# An antibody Fv against a phage tail collar domain

The target, a bacterial phage tail collar domain-containing protein: MEAYIGTIQLFAGNYAPKDWAFCDGKLLNIRGNEAIFSIIGTQYGGDGHTTFALPNLPNVGDTRYIFCMVGIYPPRE

The starting Fv: VH: QVQLQQSGADLVRPGASVKLSCTASGFSIINYYIHWVKQRPEQGLEWIGRILAGDGDTKYAPKFQDKATLTADTSSNTAYLQLSSLTSEDTAVYYCGRLEIQQSWGQGTTLTVSS VL: DIVMTQSQKLMSTSVGDRVSITCKASQIVSFDLAWYQQKPGQSPKPLIYLASFRNTGVPDRFTGSGSGTDFTLTINNVQSDDLADYFCLQTYGAPVTFGAGTKLELK

Backbone model:
Amino acid sequence: MEAYIGTIQLFAGNYAPKDWAFCDGKLLNIRGNEAIFSIIGTQYGGDGHTTFALPNLPNVGDTRYIFCMVGIYPPRE
Amino acid sequence: QVQLQQSGADLVRPGASVKLSCTASGFSIINYYIHWVKQRPEQGLEWIGRILAGDGDTKYAPKFQDKATLTADTSSNTAYLQLSSLTSEDTAVYYCGRLEIQQSWGQGTTLTVSS
Amino acid sequence: DIVMTQSQKLMSTSVGDRVSITCKASQIVSFDLAWYQQKPGQSPKPLIYLASFRNTGVPDRFTGSGSGTDFTLTINNVQSDDLADYFCLQTYGAPVTFGAGTKLELK
């Protein structure tokens, strides 16, 4: 686990790696995902009370963006 | 279940050094900061500093920059607070904690500095 | 440094009442605000994280609200067990800073 939570990369596989999710704009419950919510808030959607959304990023050719769901909690200055 | 277990109470002489420990379970200190906080009797909490064991990133409050040294051992999932050149002003309860999401506090370690 | 101000040092109340404890940050801290309770001789007990979410085991009568700079902890239907000191803290920036506390006592 070397990536920061919220890191986005292109990935060539057809399923997301363990602890990563595709950036498909899915709504997530804040409970159980509090670390992610504290980092990205509702800037990509959701109501900010129960839900928030992952970024919705288009594929680059046959590759897809993946979002780090579990990793290092990123420091703030 | 997130838990932080701290070392037991300590009685030390002025001028000595002490090393307090904090062992985490339910999360990895590689991924989350361990914070250290001082509380003197009937007073509020003072932040000493934080450490992220994964990259060795440390930060100290200015008051504690020459007093405290934060280290960690990732293999035992344990953070340490070393206090140097002890005086009676260092007599306090010391807490470790994960503070950013759901808070989790250790049970506290009482340090007494006495002749 | 971000200063956390709890303007109420002492609040007197009665069992069954509703109490609101305020905390103001000297600059925006977004939702990175927590509340904890502390009784004499005990370690801090977490109550609220991310300004409004209750920690596990915290009764529904404790609610947190606010964002940015102005935050409130509300205790509905105060019980005698709620007599304690209440503190806010922010983790938006280092150093982590704490409010000076609000003591809740019975009339």

The site combined a helical patch around target E34 and A35 with a loop running from G71 to R76. VH lay along the loop and reached the helix through I101, while VL met target I30, E34 and R76. Numbering is sequential along each chain, rather than by an antibody scheme. All structures and outcomes were computed, not measured, and real binding may differ.

## The VH loops and the VL edge

The first trial was VH N31L/D55I. N31 lay against target G71 and I72 and made a backbone hydrogen bond with Y73, while D55 only grazed target Y4. For this variant, predicted binding improved greatly, and it became the incumbent, the design on which later trials were built. L31 kept the old contacts and added target E2, and I55 settled against target I72 and P75. Nonpolar side chains plausibly suited this hydrophobic surface, though their separate contributions were unresolved.

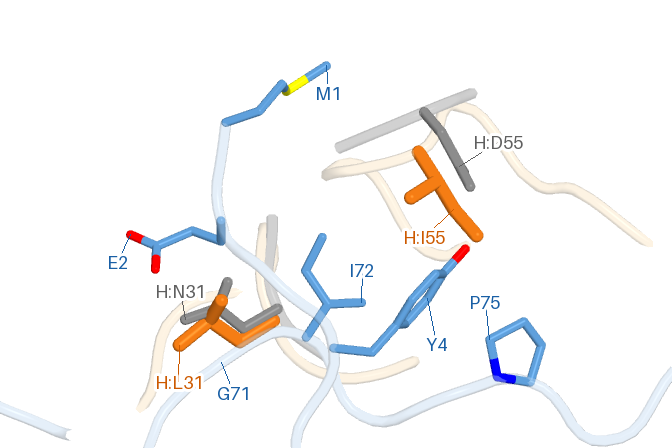
VH N31L/D55I near target E2, I72 and P75, with old side chains gray, new ones orange and target residues blue. In every panel, a dashed line is a polar contact in that particular model; the text follows the consensus of the predictions, so the two can differ.

VL L50Y replaced a leucine that rested on target E34. The predicted verdict was neutral for binding, and the incumbent stayed. The tyrosine lay on target F37 and S38, and VH gained helix contacts, but VL Y49 lost its hydrogen bonds to target R31 and E34. Gains and losses may have cancelled.

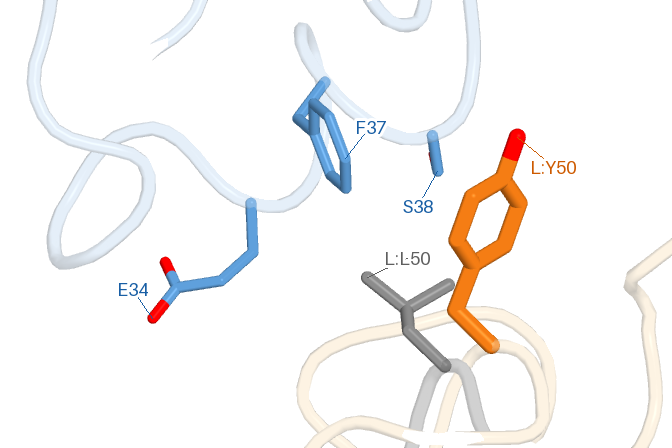
VL L50Y with target E34, F37 and S38.

VL D32E/Y49I changed an aspartate paired with target R76 and a framework tyrosine that hydrogen-bonded to target R31 and E34 and packed against E34. Modelled with the target, the variant seemed a far weaker binder and was discarded. E32 preserved the salt bridge, but I49 hardly reached E34, and VH I55 left target I72. Losing the tyrosine's reach and hydroxyl was the likelier cause.

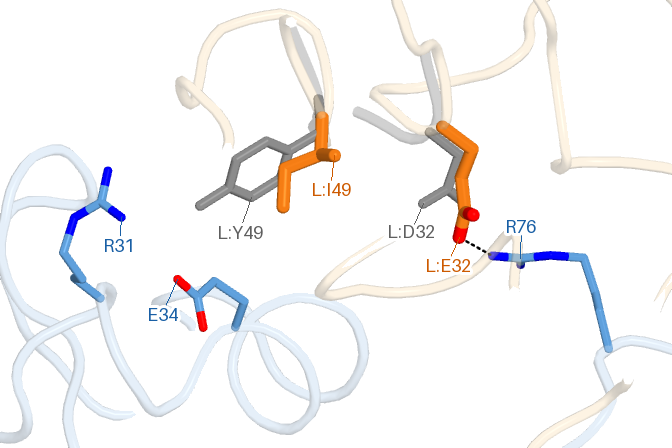
VL D32E/Y49I with target R31, E34 and R76.

## Around target I72 and Y73

In VH L31R/I101V, the leucine had touched target E2 and G71 through Y73, and the isoleucine had spanned target E34, A35 and Y73. Predicted binding persisted about unchanged, so neither replacement was kept. R31 added a salt bridge to E2, while V101 retained the same partners. The smaller valine may have offset a gain from the charge pair, or both changes may have mattered little.

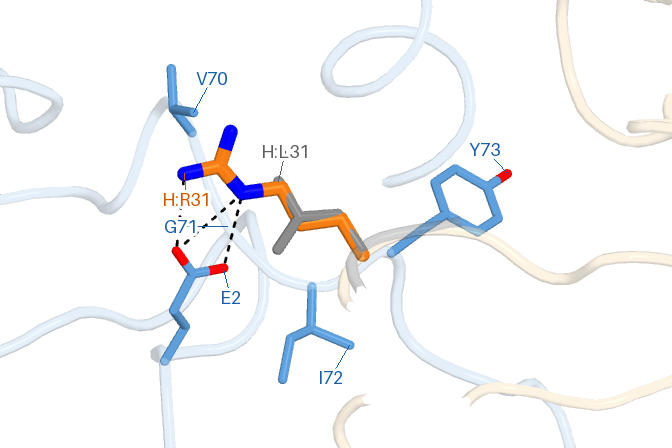
VH L31R with target E2, G71, I72 and Y73.

The next trial joined VH G54Y, at a glycine that brushed target I72, with VL Y49L, at the tyrosine bonded to target R31 and E34. The computed verdict was strongly destabilizing for binding. Y54 reached target E2 and I72, but VH I55 lost I72 and P75, and L49 made no lasting contact. The new ring may have displaced its neighbour, compounding the loss at VL 49.

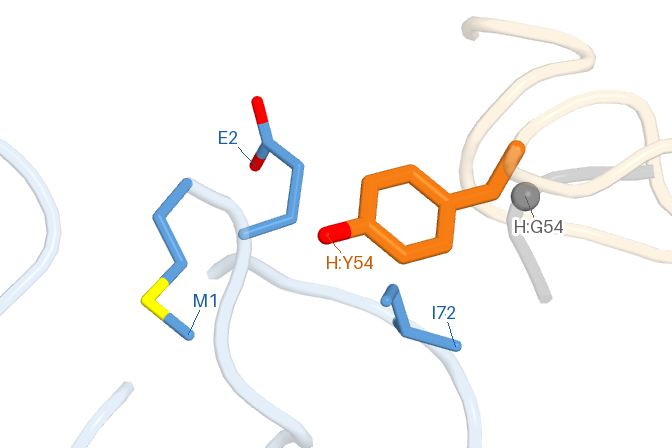
VH G54Y with target M1, E2 and I72.

VH Y32I/I101L altered two residues that both contacted target A35 and Y73, with I101 also touching E34. In the model, this variant appeared to bind more weakly. I32 lost A35, L101 lost E34, and VL hydrogen bonds to target R31 disappeared. The new shapes probably fitted less well between helix and loop.

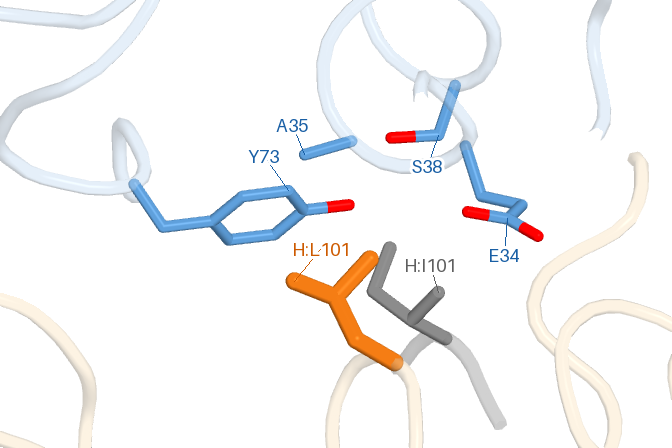
VH I101L with target E34, A35, S38 and Y73.

VH L31V/I55M revisited the leucine on target E2, G71 and I72 and the isoleucine on target I72 and P75. Predicted binding deteriorated sharply. V31 no longer reached E2, M55 missed P75, and VH L52 came away from I72. Both replacements were nonpolar, suggesting that length and shape mattered as well as hydrophobicity.

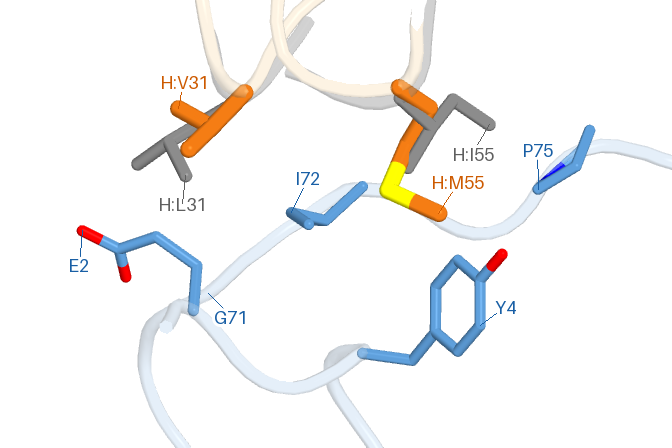
VH L31V/I55M with target E2, I72 and P75.

VH R50Y replaced an arginine in only marginal contact with target E77. The change was predicted to destabilize binding. Y50 found no steady partner, although VH Y33 gained target Y73. The contacts explained little, but a positive charge near E77 may have been useful.

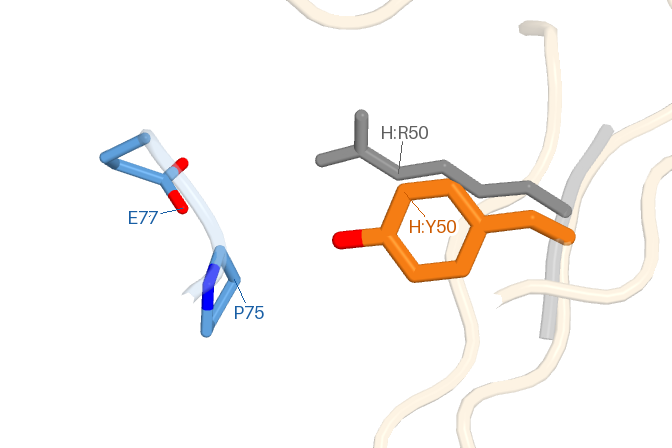
VH R50Y with target P75 and E77.

VH Y32Q/I101L returned to the pair lying on target A35 and Y73. As modelled, the variant was seemingly a much weaker binder. L101 kept all the isoleucine's partners, but Q32 had no stable contact, and VL Y49 lost its bond to target R31. Since this fared worse than Y32I/I101L, position 32 apparently preferred nonpolar bulk to a flexible amide.

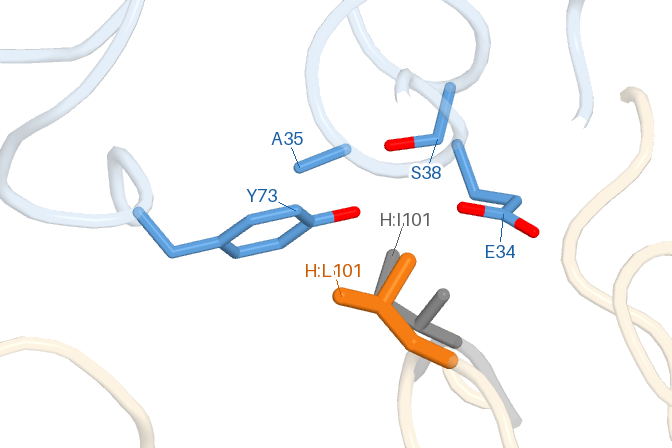
VH I101L with target E34, A35, S38 and Y73.

## Around target R31 and E34

VL R54E reversed the charge of a residue joined to target R31 by a backbone hydrogen bond. Binding was expected to remain much the same, and the incumbent stood. E54 kept that bond and added a salt bridge to R31. At an exposed edge, such a pair may barely repay the cost of shedding water.

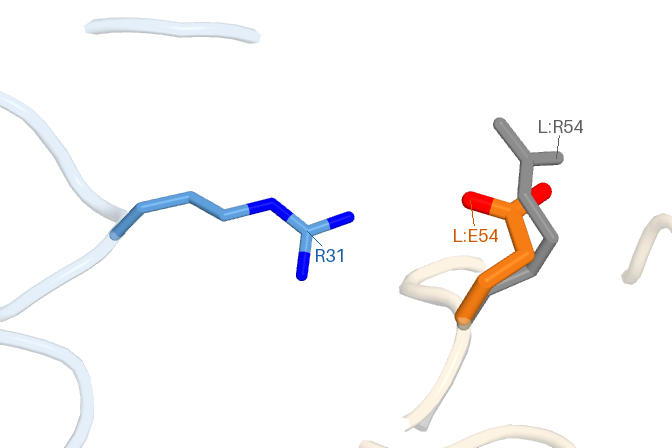
VL R54E with target R31.

VL Y49R changed only the tyrosine that bonded to target R31 and E34. The modelled effect on binding was destabilizing. R49 packed against E34 and formed a salt bridge with it, but both Y49 and VL R54 had bonded to R31, and those links were gone. Charge pairing apparently could not substitute for the ring and its hydroxyl.

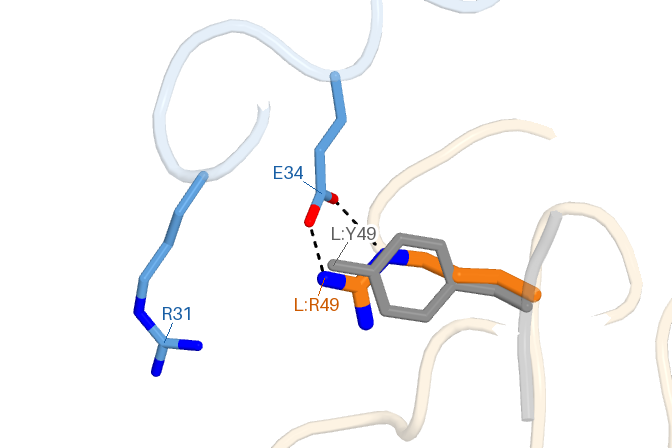
VL Y49R with target R31 and E34.

VH Y32H with VL L50P replaced the tyrosine on target A35 and Y73 and the leucine on target E34. The variant was predicted to be a far weaker binder. Its placement on the target was too uncertain for contacts to be read. Proline may have distorted CDR-L2, or histidine may have packed poorly.

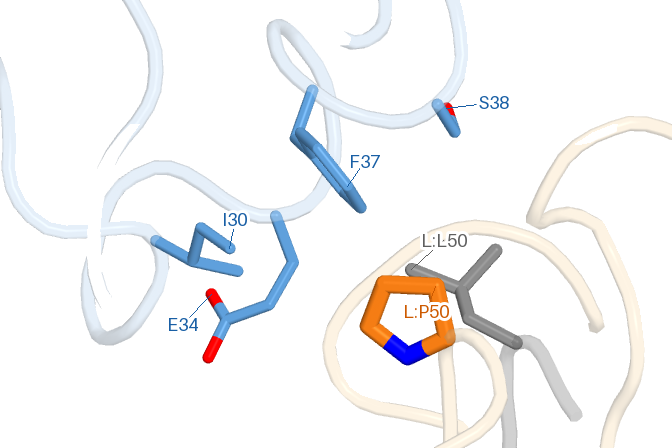
VL L50P with target I30, E34, F37 and S38.

## Around target P75 and E2

VH Y33M replaced a tyrosine resting on target P75. Predicted binding improved, and the variant became the incumbent. M33 kept the contact, and VH L52 now reached P75 too. A slimmer, flexible side chain probably let both residues close around the proline.

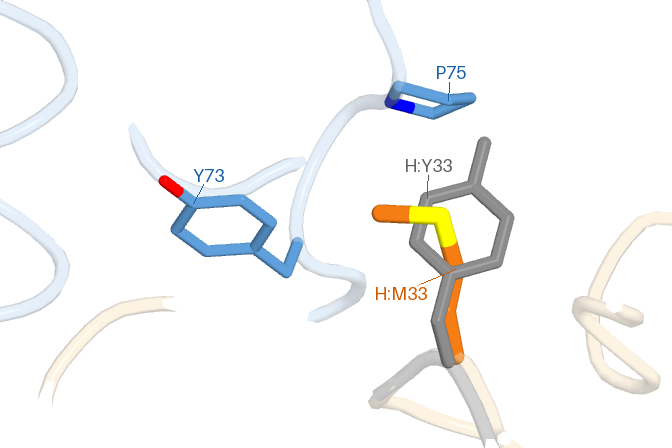
VH Y33M with target Y73 and P75.

VH L31R/T58I combined a replacement of the leucine beside target E2, G71 and I72 with one at a threonine that had no steady target contact. The computed verdict was stabilizing for binding, and both were carried forward. R31 again formed the E2 salt bridge, VH I55 gained target M1, and VL L50 gained target F37. I58 stayed off the target. The salt bridge was a plausible contributor, but L31R was never tried alone, and I58 could have acted indirectly.

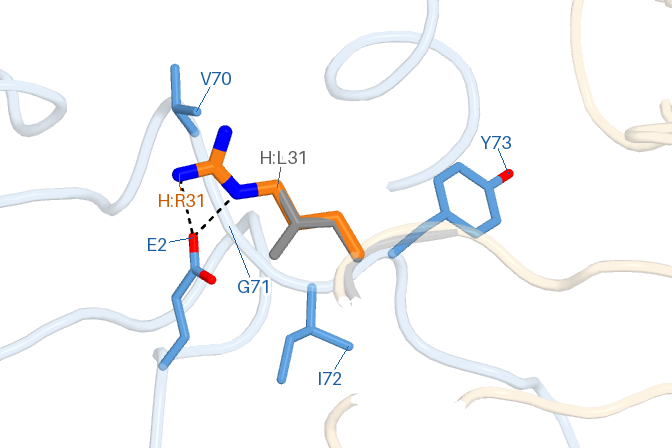
VH L31R with target E2, G71, I72 and Y73.

VH L52F with VL Y49M changed the leucine on target I72 and P75 and the tyrosine bonded to target E34. Modelled in the complex, the variant seemed a weaker binder and was set aside. F52 kept the same partners, M49 touched E34 without hydrogen bonding, and VH I55 lost target M1. The missing hydroxyl or crowding by the new ring could have been responsible.

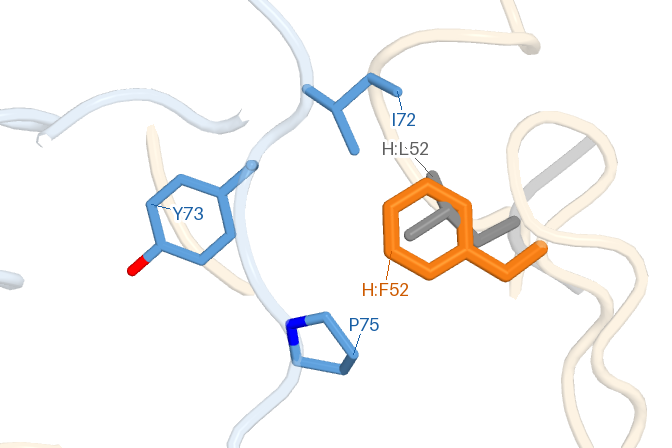
VH L52F with target I72, Y73 and P75.

## What the target wants from a binder

The best design carried VH N31R/Y33M/D55I/T58I with VL unchanged. It was predicted to bind far better than the start, with a confidently modelled interface.

Its sequences: VH: QVQLQQSGADLVRPGASVKLSCTASGFSIIRYMIHWVKQRPEQGLEWIGRILAGIGDIKYAPKFQDKATLTADTSSNTAYLQLSSLTSEDTAVYYCGRLEIQQSWGQGTTLTVSS VL: DIVMTQSQKLMSTSVGDRVSITCKASQIVSFDLAWYQQKPGQSPKPLIYLASFRNTGVPDRFTGSGSGTDFTLTINNVQSDDLADYFCLQTYGAPVTFGAGTKLELK

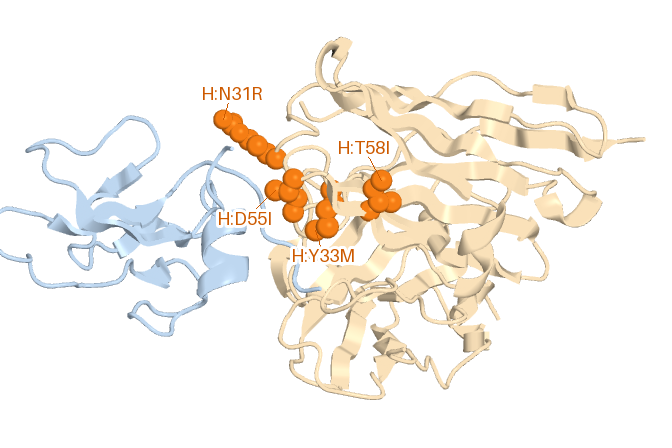
The final complex, with the target pale blue, the binder pale orange and side chains that differ from the start as orange spheres.

The predictions favored well-fitted nonpolar side chains around target I72 and P75, supplied by VH M33, L52 and I55. Target Y73 was served by VH Y32, by I101, which also reached the helix, and by a backbone bond from VH 31. That position did best with a side chain long enough to reach target E2, leucine or arginine.

At the polar margins, the predictions favored VL Y49 against target E34 and VH R50 near target E77, while an acidic VL 32 paired with target R76. Every variant that replaced VL Y49 or VH Y32 was predicted to bind less well, although only VL Y49R was tried alone. Added aromatic bulk at VH 52 or 54 and proline at VL 50 also warranted caution, having appeared only in unfavorable pairs. A new salt bridge did not by itself ensure better predicted binding, particularly when it cost existing hydrogen bonds.